Engineer: The site poses a mixed problem. A greasy patch on a helix sits beside a loop whose exposed backbone wants hydrogen-bonding partners, with basic residues on one flank and acidic ones on another. One binder face has to satisfy all three. The target is a thioesterase from Lawsonella, possibly one domain of it, and the binder is a nanobody.

Target sequence: MSPRAGNYSCELEIRWSDFDQLGEVTDTTYVELAREARLRFVKDTWIRRGFTAPPMVVRHLEVDYLKPLLFGMEKVKVELTVQAVTASSYTLRHELRDERGDVVAVVDSVLVAFDVDSRRQVELEPALQLMLTEYQAAADGEQ
Starting nanobody: EVQLVESGGGVVQPGGSLRLSCVASRITYRILQMAWYRQTPGNQRDWLATINSAGTAYYADSVKGRFTVSRDNAKNTVYLQMNSLRPEDTALYYCRDDVRRYWGQGTLVTVSS

This is the structural model for those sequences.
């Protein structure tokens, strides 16, 4: 695999009920699409490799709304990049693109692992941390 | 509750090999995703390797190529094969259930001439 291609992408369908009366996708739908893309990312990477996905919660969420998704658009492509990995969290960037390839929104989420029984934040497994670094953008200026 | 029991530790000369085992104390407890760690006095536990139920494994750079994690699902057991041992591998070795976050009691490995 090329060292430059650490990104994950998937296509999601936009449903008729996602559009408002102005023919635009509602602001909350962008967050829902990002969440769906993240679930697919975990399924296609960690779970597909045979590991158990820990329960995760979103600690922090940022959204930049750049262009509307308009009535008649049926699909959105979501490109995911791991921005940061720590012992306790990771940050996932979701770039949502319309069918023309234009970025319509950027969603950044900070995710933390959570233990349901103790109801506390827990550290990320080291194997998960290592897997997540495979999806980080390459650092510019590194020789 | 469930106990994870490591075994196979001992004294070995540099360059030698040792195989550690980790088994759950209850027959109904299925090991799923298991990891090996080690600890020297005054230091944090260092992650060494993780293996899932299908046998897929990840390794820390410090042991890659020298250590191999494996499992025998019929025996509900995870192994750590340690080759080309060095004095700096001297440590207390733990297995851990990564899903349920249980630790074993540890088994001591001493590498000395």
């Amino acid at each position: 695999m090329s060292p430059r291609a650490g990104n994950y992408s998937c296509e999601l369908e936009i449903r008729w009920s996602d559009f408002d009366q102005l023919g635009e996708v509602t602001d909350t739908t962008y967050v829902e699409l990002a969440r769906e893309a993240r679930l697919r990312f975990v399924k296609d990477t960690w779970i597909r490799r045979g590991f158990t996905a820990p329960p995760m919660v979103v600690r922090h969420l940022e959204v930049d709304y750049l262009k509307p998704l308009l009535f008649g658009m049926e699909k959105v492509k979501v490109e995911l990049t791991v921005q940061a990995v720590t012992a306790s969290s990771y940050t996932l960037r979701h770039e949502l693109r319309d069918e023309r390839g234009d970025v319509v929104a950027v969603v950044d989420s900070v995710l933390v692992a959570f233990d349901v029984d103790s109801r506390r934040q827990v550290e990320l497994e080291p194997a998960l941390q290592l897997m997540l670094t495979e999806y980080q953008a390459a650092a510019d200026g590194e020789q | 509750e469930v106990q994870l029991v490591e075994s196979g530790g001992g004294v070995v000369q540099p360059g030698g090999s040792l195989r550690l085992s980790c088994v759950a104390s209850r027959i109904t407890y299925r090991i799923l995703q298991m990891a090996w760690y080690r600890q020297t006095p005054g230091n944090q536990r260092d992650w060494l390797a993780t293996i899932n139920s299908a046998g897929t494994a990840y390794y820390a750079d410090s042991v890659k190529g020298r250590f191999t994690v494996s499992r025998d699902n019929a025996k509900n057991t995870v192994y750590l094969q340690m080759n080309s041992l060095r004095p700096e591998d001297t440590a207390l070795y733990y297995c851990r259930d990564d899903v349920r976050r249980y630790w074993g009691q540890g088994t001591l490995v001493t590498v000395s001439s």

Analyst: Residues are numbered sequentially along each chain, not by an antibody scheme. Every structure and ranking here is computed; no binding has been tested in the laboratory. In the starting model, binder W47 and Y58 cover the greasy patch, target A127 and L130 among it. Binder Q33 and N52 reach the loop around target G50, F51 and T52, while the third CDR (D98, V99, R101) lies near target T52, V122 and E125.

Engineer: The first candidate is Y58T, in CDR2. Y58 hydrogen-bonds to target R49 and rests against F51, A127, L130 and M131. What happens with a small, polar threonine there?

Analyst: The calculation strongly disfavors it, so the template stays as it was. The model finds no dependable placement, so new contacts can't be read. Probably threonine is too small to replace the ring's broad nonpolar contact.

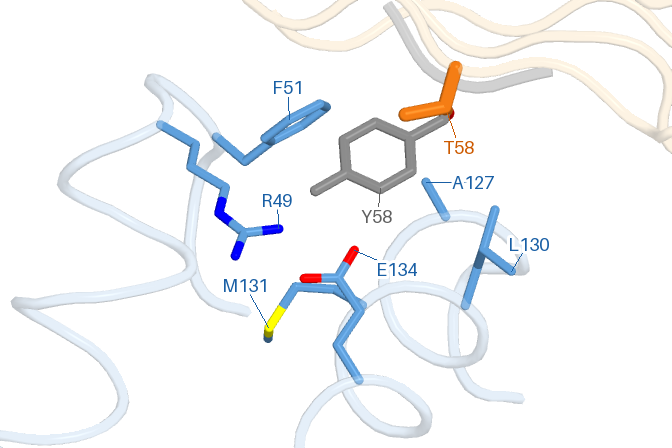
Y58T laid onto the earlier design's pose, with the old side chain gray, the new one orange and target residues including R49, F51, A127 and L130 blue. These views use one predicted model apiece and draw its polar contacts as dashes; the discussion ignores those that don't recur across predictions.

Engineer: Next is N52M, also in CDR2. N52's side chain hydrogen-bonds to the backbone of target R49 and G50 and touches G50 and F51. Methionine is longer and greasy. How does it rank?

Analyst: Far worse, and the template is unchanged. Again the modelled complex has no reliable arrangement. A likely reason is that methionine's side chain cannot supply the hydrogen bonds asparagine gave the loop.

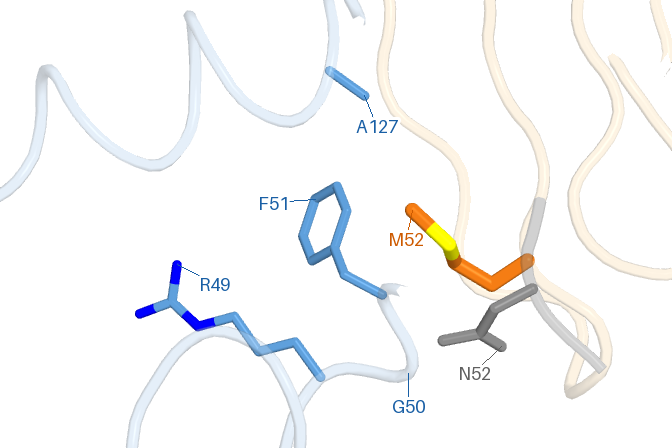
N52M beside target R49, G50, F51 and A127.

Engineer: Then T50W. T50 sits in CDR2 against target A127. Tryptophan offers much more aromatic surface but needs much more room.

Analyst: The modelled interface deteriorates badly, and the template stands. No trustworthy pose emerges. Sheer size is the plausible culprit at a position where threonine touches only a small alanine.

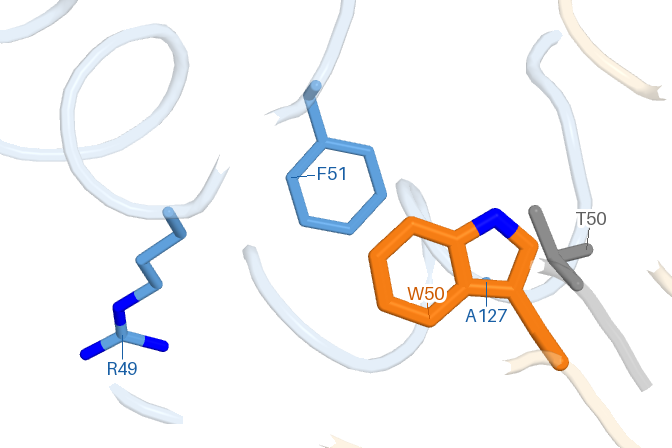
T50W near target R49, F51 and A127.

Engineer: This candidate carries two mutations, T56E/Y58A. T56 only grazes target R49 and F51, while Y58 has the broad contacts described earlier. One change adds a negative charge near an arginine; the other removes a ring.

Analyst: It ranks about level with the template, which is kept. E56 forms a salt bridge with target R49 and also touches F51, while A58 has only slight contact with A127. Binder Q33 also loses its contact with F51. The new charge pairing may offset the lost ring, but the pair was not separated.

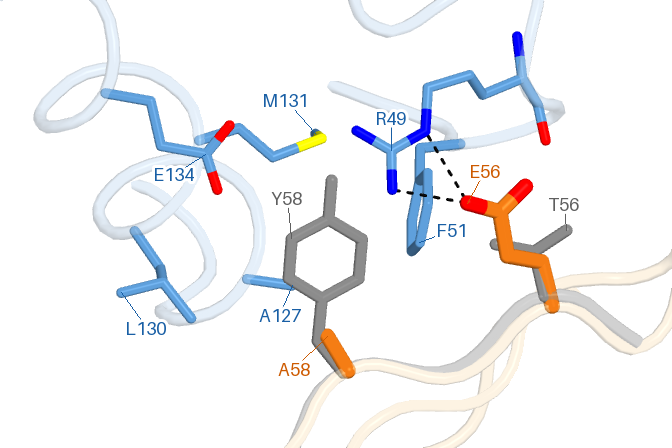
T56E/Y58A with target R49, F51, A127, L130, M131 and E134.

Engineer: The same two positions change again in T56V/Y58S, from the same template. Valine brings no charge, and serine is small and polar.

Analyst: This pair is strongly disfavored by the calculation, so the template remains. Its binding arrangement is unresolved. Small residues replace the ring here too, this time with no new charge to pair with R49, which may be why it fares worse than the previous pair. The two effects can't be divided.

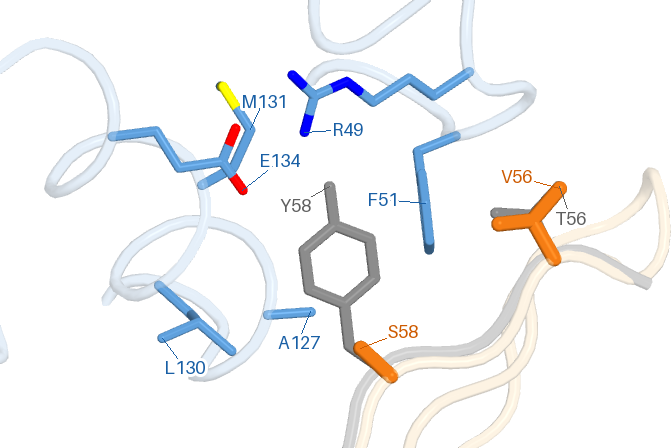
T56V/Y58S laid onto the earlier design's pose, near target R49, F51, A127, L130, M131 and E134.

Engineer: Now Y58F alone. It keeps the ring but drops the hydroxyl, and with it the means of hydrogen-bonding to target R49.

Analyst: It ranks better, and F58 enters the template. The hydrogen bond goes, but the ring still covers F51, A127, L130 and M131, keeps touching R49 and adds W46. That suggests nonpolar aromatic contact matters more here than the polar group.

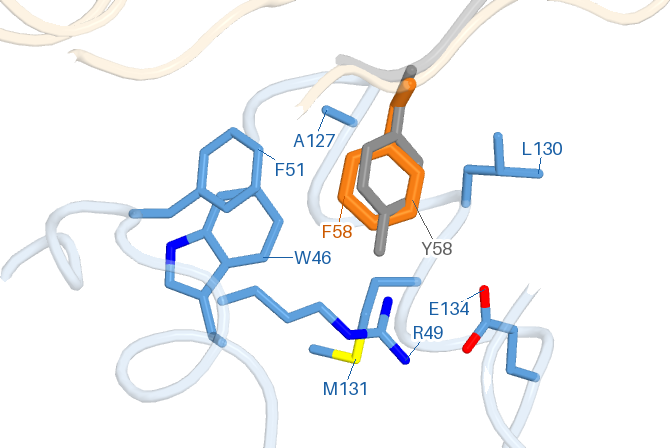
Y58F among target W46, R49, F51, A127, L130, M131 and E134.

Engineer: With F58 in place, the next candidate is R96Y in CDR3. R96 has no steady contact with the target. Does exchanging its positive charge for an aromatic ring matter?

Analyst: The candidate is expected to be a weaker binder, and the template is retained. Y96 makes no steady contact either, so the contacts don't explain the drop.

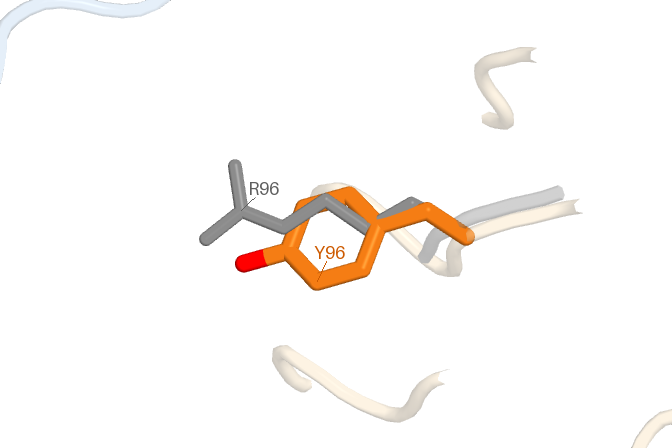
R96Y in CDR3, with no target residue close enough to be drawn.

Engineer: Back to position 52 with N52S. The asparagine there bonds to the backbone of target R49 and G50. Serine is shorter but still polar.

Analyst: The calculation favors it by a wide margin, and S52 joins F58 in the template. S52 keeps the bond to R49's backbone and its contacts with G50 and F51. Nearby, S53 gains hydrogen bonds to G50's backbone, and T56 gains one to R49's backbone. F58 gives up W46 and R49. Perhaps the smaller side chain lets the loops sit closer, though that is an inference.

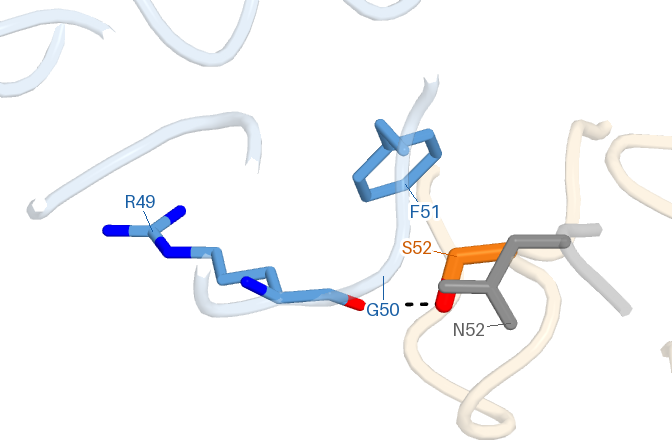
N52S facing target R49, G50 and F51.

Engineer: From that template comes A54Q, again in CDR2. A54 makes only slight contact with target R49 and G50. Glutamine adds length and polarity.

Analyst: The ranking is essentially flat, so the template doesn't change. Q54 does rest more fully against R49 and G50, but the model shows no new hydrogen bond, which may be why the added contact brings little.

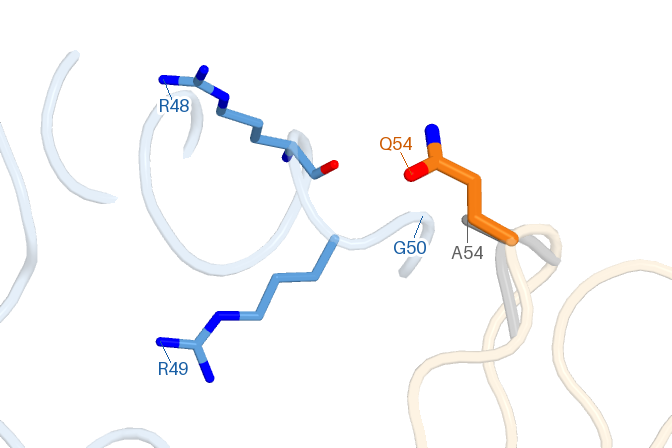
A54Q near target R48, R49 and G50.

Engineer: A subtler candidate is I51L. I51 lightly touches target F51, and leucine has the same size and greasiness in a different shape.

Analyst: It ranks worse, and isoleucine stays in the template. The faint touch on F51 disappears, but that seems too small a loss to account for the result, and the contacts show nothing more.

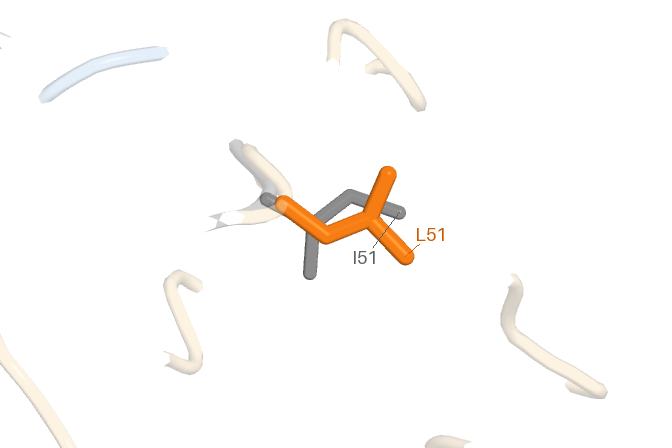
I51L in CDR2, with no target residue close enough to be drawn.

Engineer: Position 50 returns with T50M. The threonine still sits against target A127. Methionine is flexible and nonpolar, and F51 is nearby.

Analyst: This is expected to be a much weaker binder, and the template holds. M50 touches both F51 and A127, so it gains contact and still loses rank. The extra bulk may carry a cost that the contact list doesn't show.

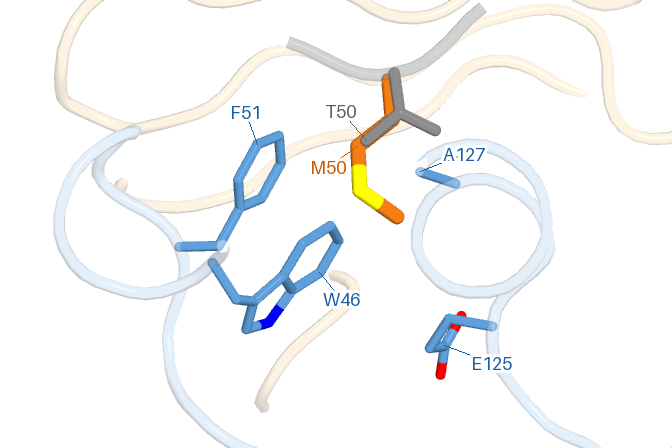
T50M near target W46, F51, E125 and A127.

Engineer: In CDR3 the candidate is V99R. V99 rests against target T52. Arginine is long and charged, and can hydrogen-bond.

Analyst: The calculation sees no real difference, so V99 remains in the template. R99 hydrogen-bonds to T52 and reaches P54, and binder R101 now touches target D115. One possibility is that these gains are balanced by the cost of placing a large charged chain where a small nonpolar one sat.

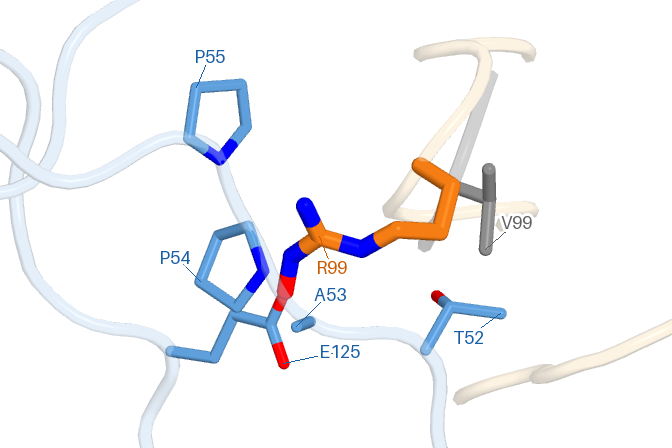
V99R near target T52, A53, P54, P55 and E125.

Engineer: T50I tries position 50 once more. Isoleucine is closer to threonine in size than the earlier replacements, but it is nonpolar.

Analyst: The modelled interface deteriorates, though less sharply than with methionine or tryptophan, and the template stands. I50 touches F51 instead of A127, and V99 loses T52. Swapping one contact for another apparently doesn't pay for threonine's replacement.

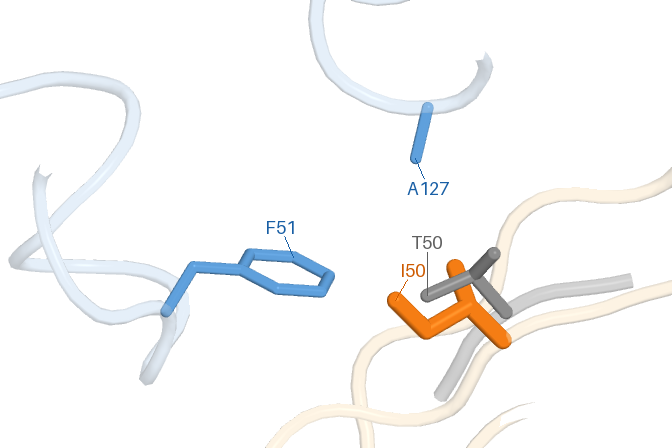
T50I near target F51 and A127.

Engineer: S52T starts from the serine now in the template, which bonds to R49's backbone and touches G50 and F51. Threonine keeps the hydroxyl and adds a methyl group.

Analyst: It ranks far worse, and S52 is kept. T52 of the binder preserves every direct contact of the serine. The losses lie elsewhere: W47 leaves L130, S53 loses its backbone-to-backbone bond with G50, and T56 no longer rests against R49. The added methyl may disturb the neighbors.

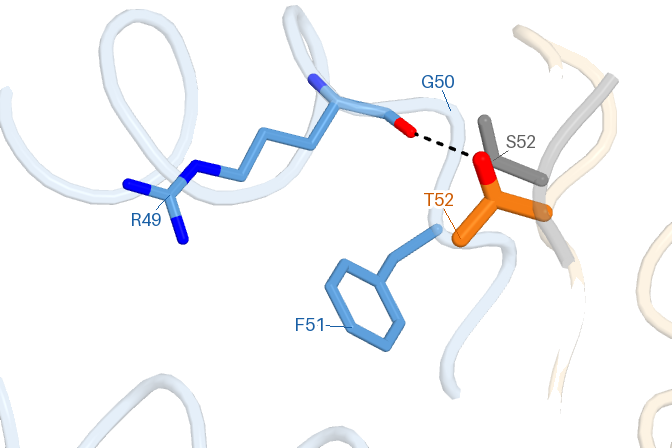
S52T facing target R49, G50 and F51.

Engineer: The next candidate is Q33E/T56V. Q33, in CDR1, touches target F51 and hydrogen-bonds to T52's backbone and to E125. T56 bonds to R49's backbone and touches R49 and F51.

Analyst: The pair comes out roughly even, leaving the template alone. E33 trades its bond to E125 for one to T52's side chain and keeps the one to T52's backbone. V56 loses its hydrogen bond but keeps its contacts. Binder R96 and R101 each form a salt bridge with E125. Gains and losses may cancel, but the mutations aren't isolated.

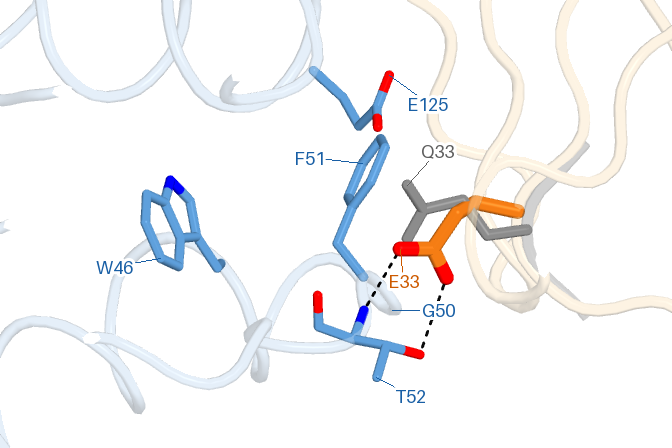
Q33E from the pair Q33E/T56V, near target W46, G50, F51, T52 and E125.

Engineer: S52H/A54N changes two CDR2 positions. S52 contacts the R49 to F51 stretch of the target, and A54 only skims R49 and G50. Both replacements are larger and polar.

Analyst: The calculation strongly disfavors the pair, and the template is untouched. The model can't settle its binding pose. Histidine's bulk at position 52 is a reasonable suspect, but the blame can't be assigned.

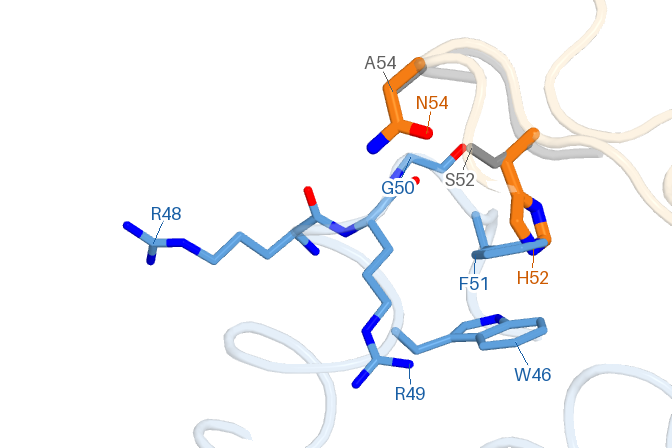
S52H/A54N laid onto the earlier design's pose, near target W46, R48, R49, G50 and F51.

Engineer: Q33E comes back with a different partner in Q33E/R101G. Q33 has the contacts just described, while R101 lightly touches target D115 and V122. Glycine removes R101's side chain entirely.

Analyst: This candidate ranks far worse, so the template stays. No firm pose is available. E33 held level when paired with V56, so losing R101's positive charge near acidic residues is a plausible cause, not an isolated one.

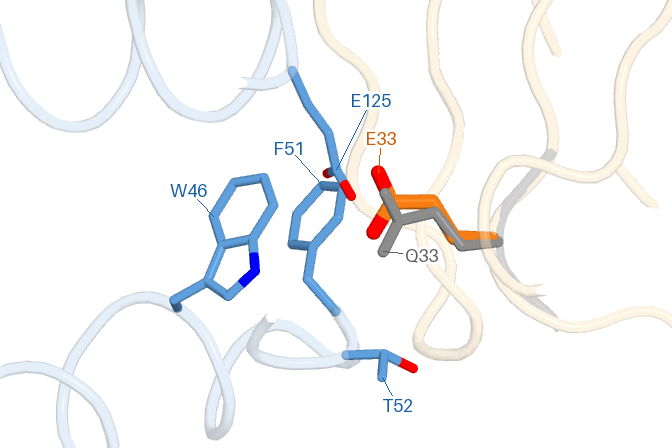
Q33E from the pair Q33E/R101G, laid onto the earlier design's pose near target W46, F51, T52 and E125.

Engineer: Then Q33D/A54K. Aspartate is shorter than glutamate but also negative, and it replaces the glutamine that bonds to T52's backbone and E125. Lysine replaces the alanine that skims R49 and G50, and brings a positive charge close to arginines.

Analyst: The pair is favored by the calculation, and both mutations enter the template. D33 bonds to T52's backbone and side chain and touches F51 and T52. K54 bonds to R48's backbone and rests against R49 and G50. R96 gains a salt bridge with E125, which D98 now touches as well. The added polar contacts probably help, but credit can't be split between the two.

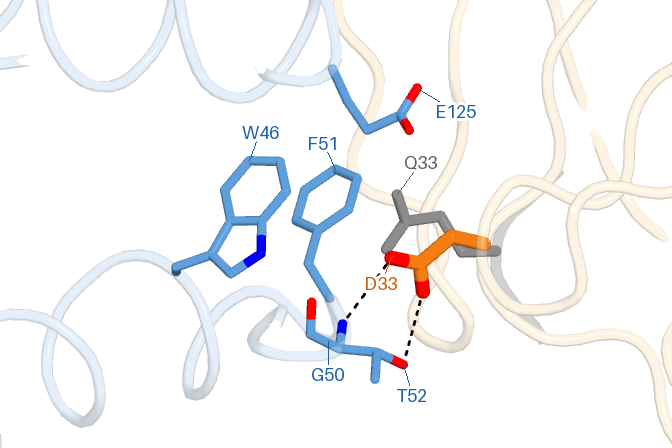
Q33D from the pair Q33D/A54K, near target W46, G50, F51, T52 and E125.

Engineer: Where does that leave the design?

Analyst: The best design carries Q33D, N52S, A54K and Y58F, and it ranks far better than the start.

Final nanobody: EVQLVESGGGVVQPGGSLRLSCVASRITYRILDMAWYRQTPGNQRDWLATISSKGTAFYADSVKGRFTVSRDNAKNTVYLQMNSLRPEDTALYYCRDDVRRYWGQGTLVTVSS

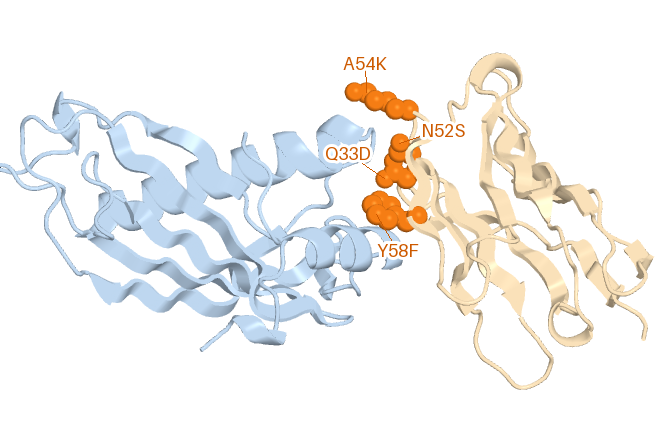
The whole final complex, with the target pale blue, the binder pale orange and the side chains that differ from the start as orange spheres.

Engineer: What does this target want from a binder?

Analyst: The predictions favor a nonpolar aromatic at binder position 58, against target F51, A127, L130 and M131. Phenylalanine beats tyrosine, and small residues do badly unless, perhaps, a glutamate at 56 pairs with R49. W47 covers the same patch but was never varied.

Position 52 favors a small polar side chain that reaches R49's backbone. Serine does best; methionine and even threonine fall far behind, as does histidine alongside A54N. Position 50 favors the original threonine, since every larger nonpolar replacement ranks worse, even when it touches more of the target.

Along the loop, position 33 seems to suit a hydrogen-bonding side chain facing T52. Aspartate is in the best design, but only ever tested with K54. Position 54 accepts glutamine without benefit, and lysine is promising on the same shared evidence. T56 offers a useful bond to R49's backbone, though valine there held level alongside E33.

In CDR3, the predictions favor keeping arginines near the acidic residues: R96 pairs with E125 and R101 with D115 in the final model. R96Y ranks worse, while the case for R101 rests on a double mutation. Position 99 tolerates either valine or arginine. D98 remains a possible weak point, because it places a negative charge close to E125.

The main things to avoid are bulk at 50 and 52, loss of the ring at 58, and judging a mutation by its number of contacts alone.